Nanobody mutations at the surface of an LprI family protein

A negatively charged aspartate projects from a helix at this binding site, between a cysteine and a pair of valines. It belongs to the target, a lysozyme inhibitor LprI family protein from Burkholderiales, and the binder facing it is a 113-residue nanobody.

Target sequence: MRCTLLALATVSIVTLSHAKVDCKKAMTTLDINACAQADFEVVEKKLNDTYRRVMKSLSKPDEGLAYAEIKKGLIEAQRAWVVFRQKDCDAYYTLHASGTIRTVMYIGCMQNHAEQRIKALEEYAL

Starting nanobody: DVQLVESGGGLVQPGGSLRLSCAASESSFWRFVLAWYRQGPGEQRELVAVIRSLGTTNYADSVKGRFTISRDNAKNMVYLLMSNLRPEDTAVYYCNRFDDDPWGQGTQVTVSS

Predicted starting complex, target first:
Amino acid sequence: MRCTLLALATVSIVTLSHAKVDCKKAMTTLDINACAQADFEVVEKKLNDTYRRVMKSLSKPDEGLAYAEIKKGLIEAQRAWVVFRQKDCDAYYTLHASGTIRTVMYIGCMQNHAEQRIKALEEYAL
Amino acid sequence: DVQLVESGGGLVQPGGSLRLSCAASESSFWRFVLAWYRQGPGEQRELVAVIRSLGTTNYADSVKGRFTISRDNAKNMVYLLMSNLRPEDTAVYYCNRFDDDPWGQGTQVTVSS
């Protein structure tokens, strides 16, 4: 019996390389977009660290079945949340498709979801 | 959608101060890049101050040291504190999600003796 492989639709966030971008002085659209991406990457790292910490706290064999069931539920919730965030922000990007700032708005959407998710995951920290 | 409403403009003497306010209609908006722009008579709109999602601020050289952008996420407000105002600061000032259509009506700042 084979588990259905989820397509790894992405995983590689393409990091824009920006020669000589100083985010303490960013004032052009190109530089602000690059710095917004860097800000998002900081928050995304915090999200992933929070998720790993919560999962580790639920992997100890102290209450057995209860922790295993919570851990299973959070794994499924996190997978569903990743798909939800992507689709929600894709729709948000489409809403602003005629605007000149749609890239920063997409990045902001992704980051806002991540910040909310961090808060939610911290409620499970033991 | 999110609405941004500017206020706090007025007539002020050179060397004076004003605090502009920008009210947002939706609280989740505060995690985005926010900015103040200005447009003088016959000029293109220019970026004067920006605040990014993690709180880092940047300023145009023409206003650095005189203007301060800040925000209050609990009140859904963005501010521009303008000090030591000069006649060349006369413009309509706009708050925006970093060059996003549509623009608000803005708030007029006039610096004259």

Every structure here, and every gain, loss or tie, is a computational estimate, not a measurement. Residues are numbered sequentially along each chain, without an antibody numbering scheme. Each variant is built on and compared with the baseline, the best design so far.

What happens when the nanobody's CDR2 takes the mutation Arg52Val? Prediction: affinity decreases sharply. The arginine forms a salt bridge with the target's Asp39, hydrogen-bonds to the Cys23 backbone and rests against Cys35. With valine, no reliable binding pose emerges, perhaps because such a short side chain cannot reach across this patch.

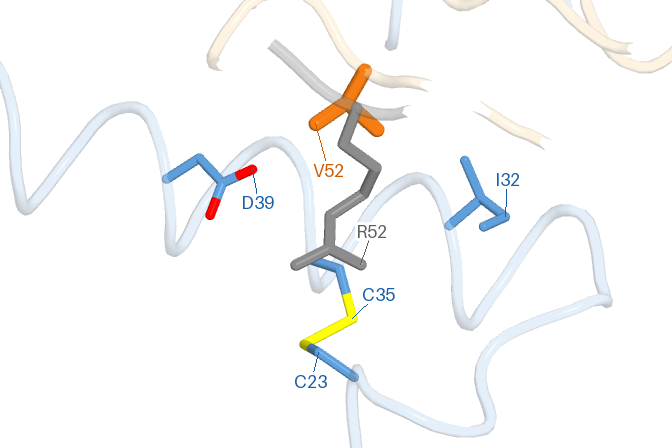
Arg52Val, with the old side chain in gray, the new one in orange and target residues Cys23, Ile32, Cys35 and Asp39 in blue. Throughout, dashed lines are the polar contacts of just the one model drawn; the text goes by what most predictions agree on, which may be fewer bonds.

How does Asn58His, also in CDR2, fare? Prediction: it is far inferior by the score. Asparagine hydrogen-bonds to the target backbone at Cys23 and Lys24 and lies along Lys25, Ala26 and Met27. The histidine variant cannot be placed with confidence; its ring may be too bulky so close to this loop.

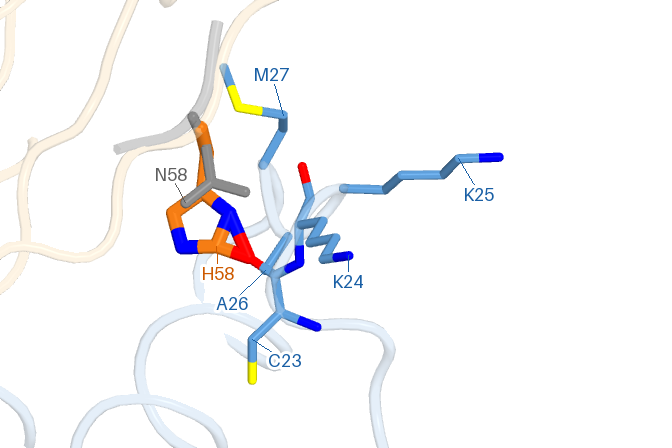
Asn58His beside the target loop from Cys23 to Met27.

What about Phe32Trp in CDR1? Prediction: the effect is negative. Phenylalanine lies against the target's Gly108, where the lack of a side chain exposes the helix backbone. Tryptophan leaves the pose uncertain, suggesting little room for a larger ring.

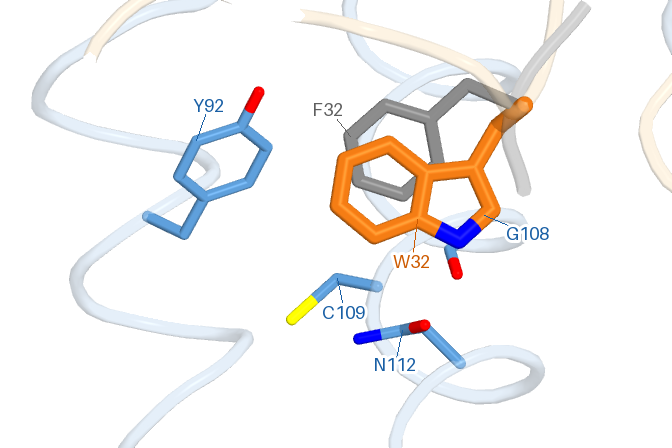
Phe32Trp near the target's Tyr92, Gly108 and Asn112.

Back in CDR2, what does Asn58Gln do? Prediction: affinity decreases. Glutamine keeps the amide with which asparagine bonds to the target's Cys23 and Lys24, but carries it one carbon farther out. No dependable pose results, so length seems to matter as well as chemistry.

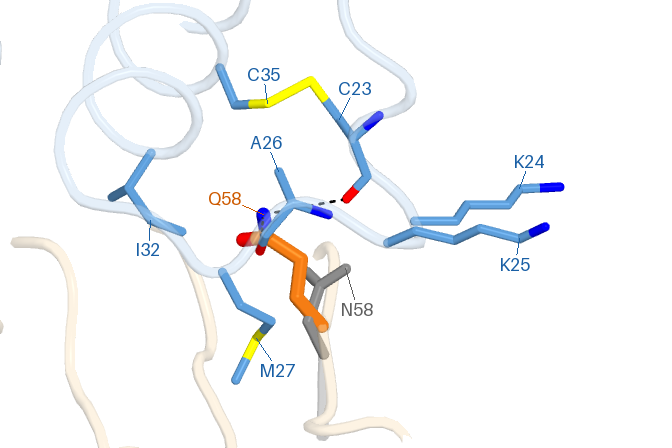
Asn58Gln with target residues Cys23 to Met27, Ile32 and Cys35.

And Arg97Asn, in CDR3? Prediction: the effect is neutral, and the baseline stays. Arginine leans on the target's Met105, whereas asparagine only grazes Met105 and Ile101. The binder's Asn58 shifts its backbone bonding from Lys24 to Lys25 and Ala26, and its Arg31 loses a hydrogen bond to Asn112. The arginine's packing appears dispensable here.

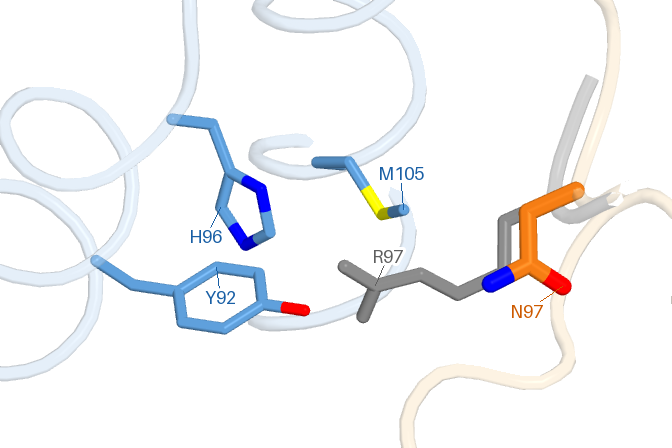
Arg97Asn near the target's Tyr92, His96 and Met105.

Where does Asn58Asp leave the design? Prediction: the effect is strongly negative. Aspartate is about the size of asparagine, yet gives no trustworthy pose. It is charged and cannot donate a hydrogen bond, so it probably suits the backbone carbonyls around the target's Cys23 and Lys24 poorly.

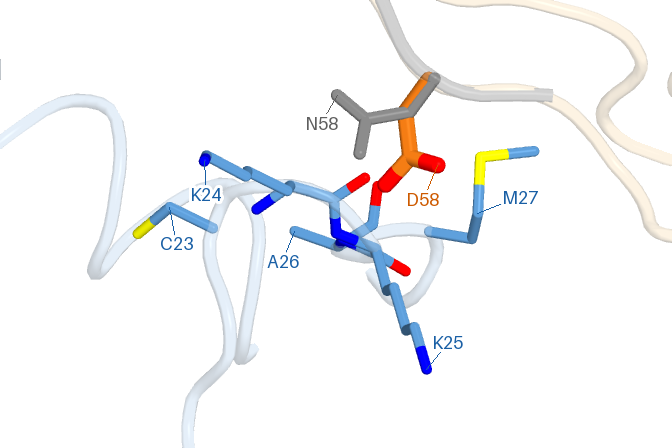
Asn58Asp laid onto the earlier design's pose, beside target residues Cys23 to Met27.

How does Ser53His in CDR2 compare? Prediction: it is inferior by the score. The serine hydroxyl hydrogen-bonds to the target's Gln111. Histidine can form such bonds too, but its placement is unresolved, and the ring may not fit where a hydroxyl does.

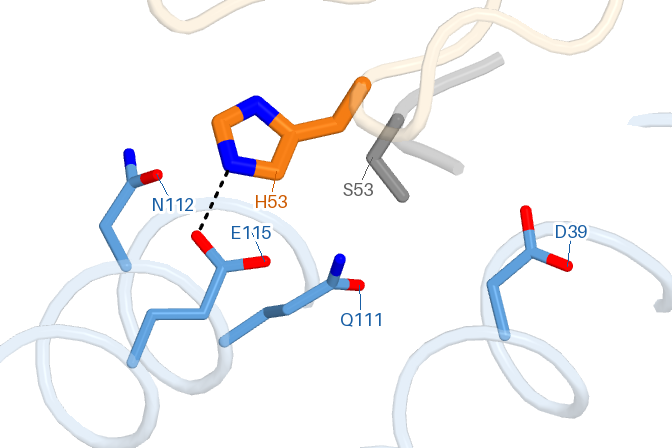
Ser53His among the target's Asp39, Gln111, Asn112 and Glu115.

What follows from Phe32Gly in CDR1? Prediction: affinity increases, and this variant becomes the baseline. The contact with the target's Gly108 disappears, and glycine makes no lasting one of its own. The binder's Asn58 trades its backbone bond to Lys24 for one to Ala26, while its Val50 leaves Ile32 and its Asp100 leaves Ile101. These contacts do not explain the gain, though removing bulk may let CDR1 settle more easily.

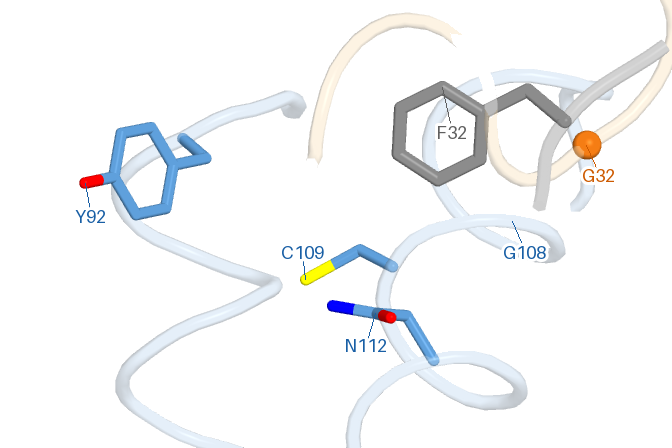
Phe32Gly near the target's Tyr92, Gly108 and Asn112.

With Gly32 in place, what does Phe98Met do in CDR3? Prediction: the effect is negative. Phenylalanine covers the target's Thr29, Ile32 and Val104. Methionine keeps Ile32 and reaches Ile101 but gives up the others. Although the binder's Val33 now meets Ile32 and its Asp100 regains Ile101, a flexible chain seems to cover this nonpolar patch less well than a broad ring.

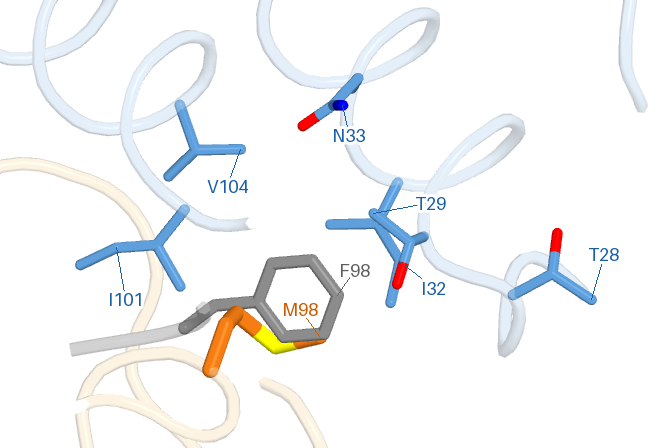
Phe98Met with the target's Thr29, Ile32, Ile101 and Val104.

And Phe98Asp, at the same position? Prediction: affinity decreases steeply. The ring that lay over the target's Thr29, Ile32 and Val104 is gone, and no convincing pose remains. Pressing a small charged group against a largely nonpolar surface is likely costly.

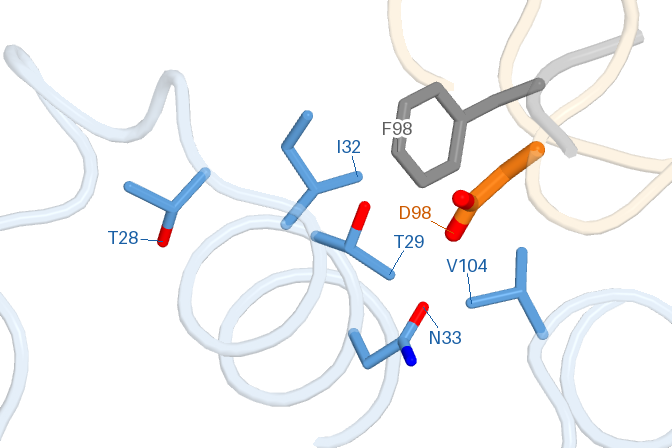
Phe98Asp facing the target's Thr29, Ile32 and Val104.

What is the effect of Tyr59Glu in CDR2? Prediction: affinity is essentially unchanged, so the mutation is not kept. Tyrosine and glutamate alike only brush the target's Met27. The position appears too peripheral for this change of shape and charge to matter.

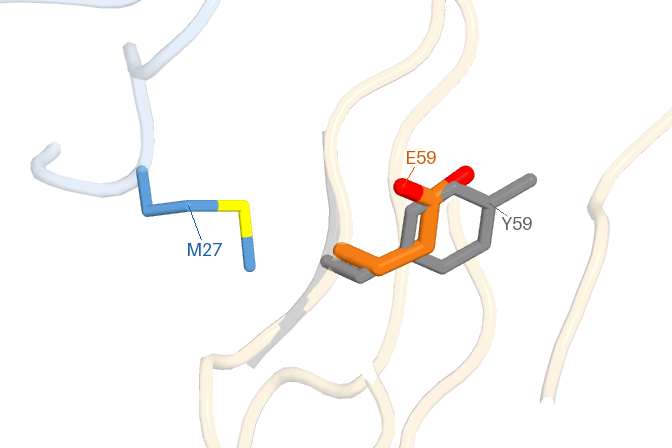
Tyr59Glu near the target's Met27.

How does its neighbour respond to Asn58Ser? Prediction: the variant is superior by the score and becomes the baseline. Serine loses the bond to the target's Cys23 but keeps the one to the Ala26 backbone, and still lies against Lys25 and Met27. The binder's Leu54 also gains contact with Val43, and its Arg97 a hydrogen bond to Tyr92. A smaller, uncharged donor may let the surfaces fit more closely.

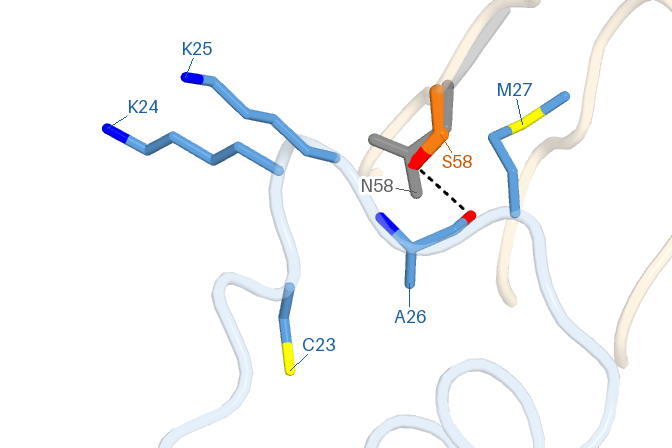
Asn58Ser along the target loop from Cys23 to Met27.

With Gly32 and Ser58 carried forward, what about Val50Met in CDR2? Prediction: the effect is strongly negative. In this baseline, valine sits against the target's Met27. Methionine is also nonpolar but longer, and the lack of a settled pose may reflect crowding.

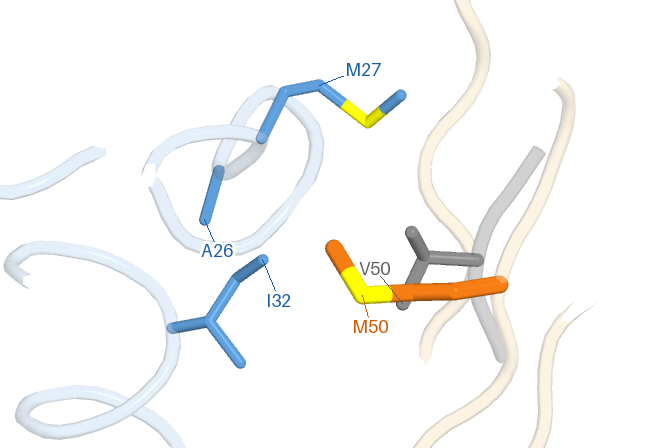
Val50Met near the target's Ala26, Met27 and Ile32.

What does Arg52Pro do? Prediction: affinity decreases greatly. The arginine's contacts with the target's Cys23, Cys35 and Asp39 give way to an undetermined pose. Like valine, proline probably lacks the reach, and it may also distort the CDR2 backbone.

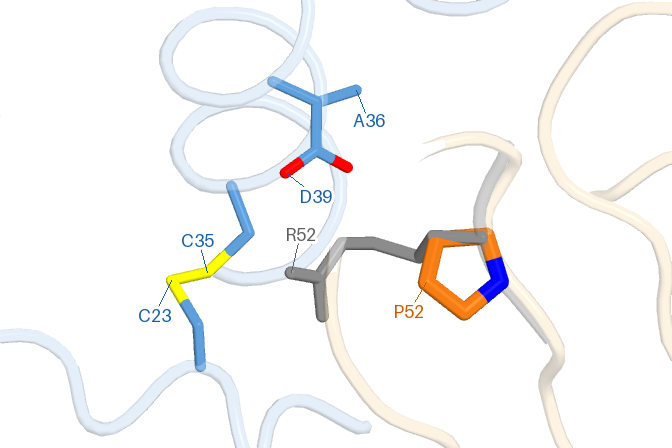
Arg52Pro laid onto the earlier design's pose, near the target's Cys23, Cys35 and Asp39.

How does Arg31His in CDR1 compare? Prediction: it is about level by the score, and arginine stays. Both side chains hydrogen-bond to the target's Asn112 and rest against it, although the binder's Leu54 loses Val43 in the variant. A polar partner for Asn112 seems sufficient, without a full positive charge.

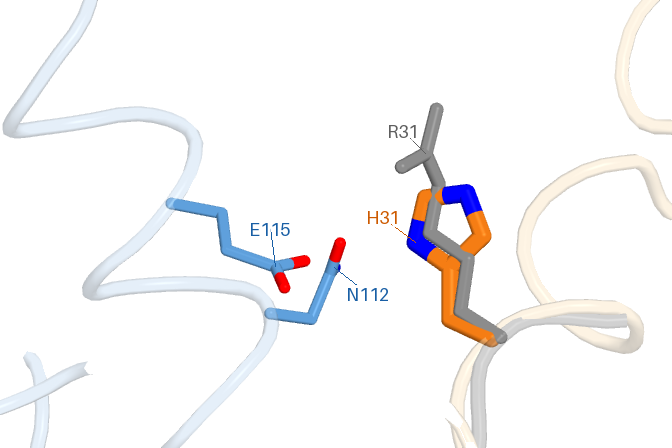
Arg31His beside the target's Asn112 and Glu115.

What comes of Leu54Tyr in CDR2? Prediction: it is markedly inferior by the score. Leucine nestles against the target's Asp39, Val42 and Val43, along one face of a helix. Tyrosine yields no credible pose, plausibly because its long, rigid side chain overfills that space.

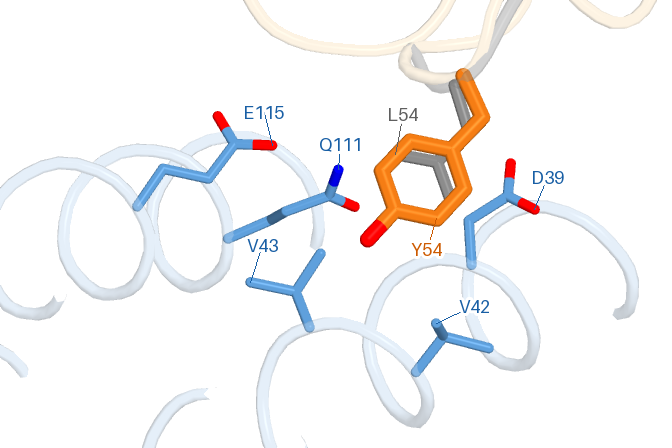
Leu54Tyr with the target's Asp39, Val42 and Val43.

And what of Arg52Phe? Prediction: the effect is positive, making this the new baseline. The salt bridge to the target's Asp39 and the bond to Cys23 go, while the ring settles against Ala26, Ile32 and Cys35. Asp39 now takes hydrogen bonds from the binder's Ser53 and the backbone of its Leu54. The binder's Thr56 gains contact with Cys23, and its Ser58 loses Met27. Taken with valine and proline, this suggests that the position needs enough size to cover the patch and can do without charge.

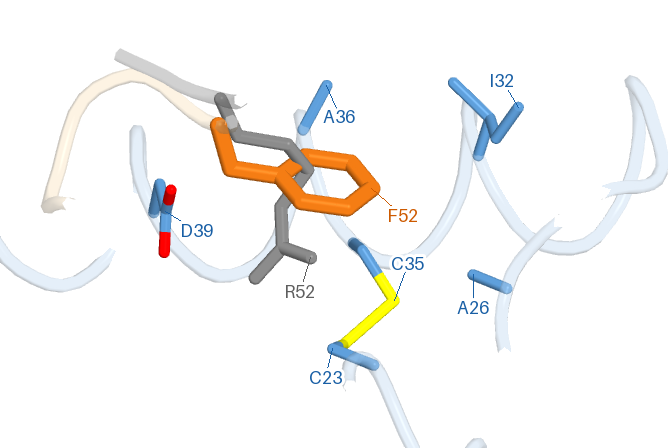
Arg52Phe among the target's Ala26, Ile32, Cys35 and Asp39.

With Phe52 now included, how does Ser58Arg fare? Prediction: affinity decreases sharply. Serine tucks against the target's Lys24, Lys25 and Ala26 and bonds to the Ala26 backbone. Arginine leaves the pose in doubt, likely because it brings bulk to a tight spot and positive charge near the lysines.

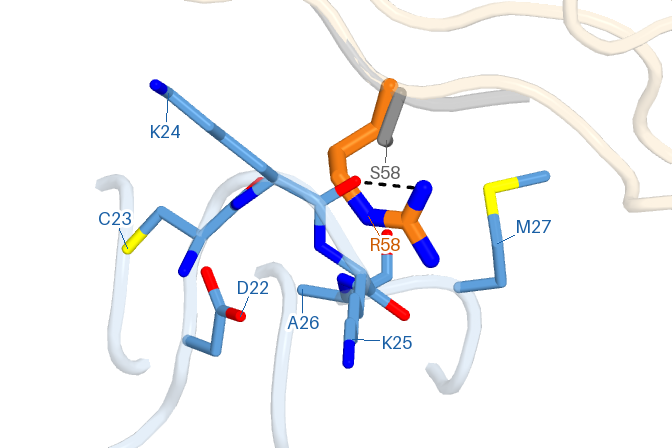
Ser58Arg beside target residues Asp22 to Met27.

What does Thr56Ile do in CDR2? Prediction: the effect is negative, and threonine stays. Both residues lie against the target's Cys23 and Lys24, but with isoleucine the binder's Ser58 loses contact with Lys25. The larger, nonpolar side chain may nudge the loops apart, though the contacts offer only a thin explanation.

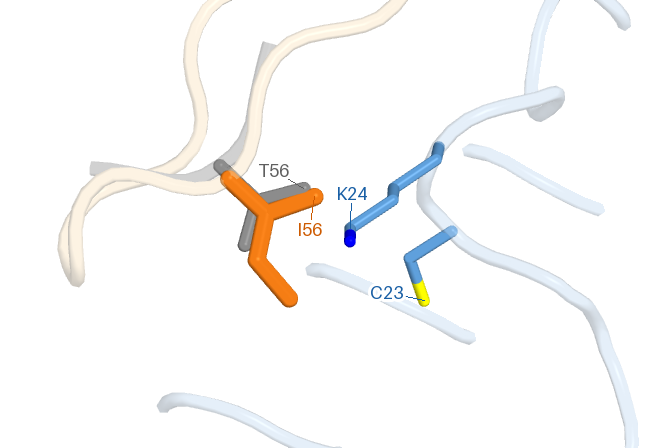
Thr56Ile against the target's Cys23 and Lys24.

The best design overall carries Phe32Gly, Arg52Phe and Asn58Ser. It is far superior to the start by the score, and its interface is predicted with moderate confidence.

Final nanobody: DVQLVESGGGLVQPGGSLRLSCAASESSFWRGVLAWYRQGPGEQRELVAVIFSLGTTSYADSVKGRFTISRDNAKNMVYLLMSNLRPEDTAVYYCNRFDDDPWGQGTQVTVSS

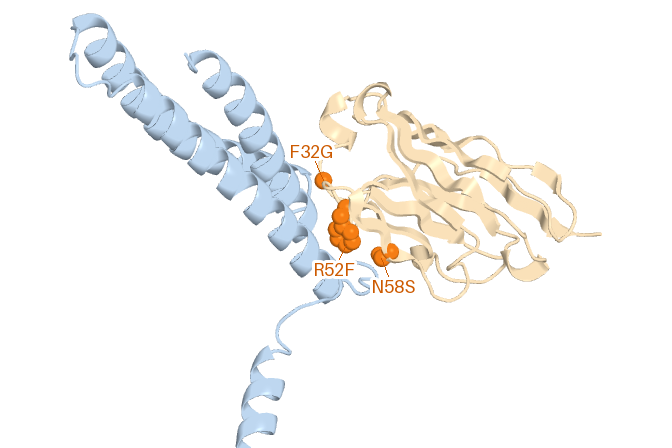
The whole final complex, target in pale blue and binder in pale orange, with the side chains that differ from the start as orange spheres.

So what does this target want from a binder? The predictions favor aromatic rings on its nonpolar patches: the binder's Phe52 over the target's Ala26, Ile32 and Cys35, and Phe98 over Thr29, Ile32 and Val104. At the target loop from Cys23 to Met27, they favor compact side chains, with a small, uncharged hydrogen-bond donor at binder position 58 and threonine at 56. The target's Asp39 can be served by the binder's Ser53, which also bonds to Gln111, and by the backbone of Leu54, whose side chain meets Val42.

Glycine is the preferred choice among those tried at binder position 32, while positions 31, 59 and 97 each tolerate the substitution tested. The binder's Asp99 and Asp101 form modelled salt bridges with the target's Arg102, but no variant tests their worth. The predictions argue against added bulk at binder positions 32, 50, 53, 54, 56 and 58, charge at 58, valine or proline at 52, and giving up the ring at 98, especially for an acid.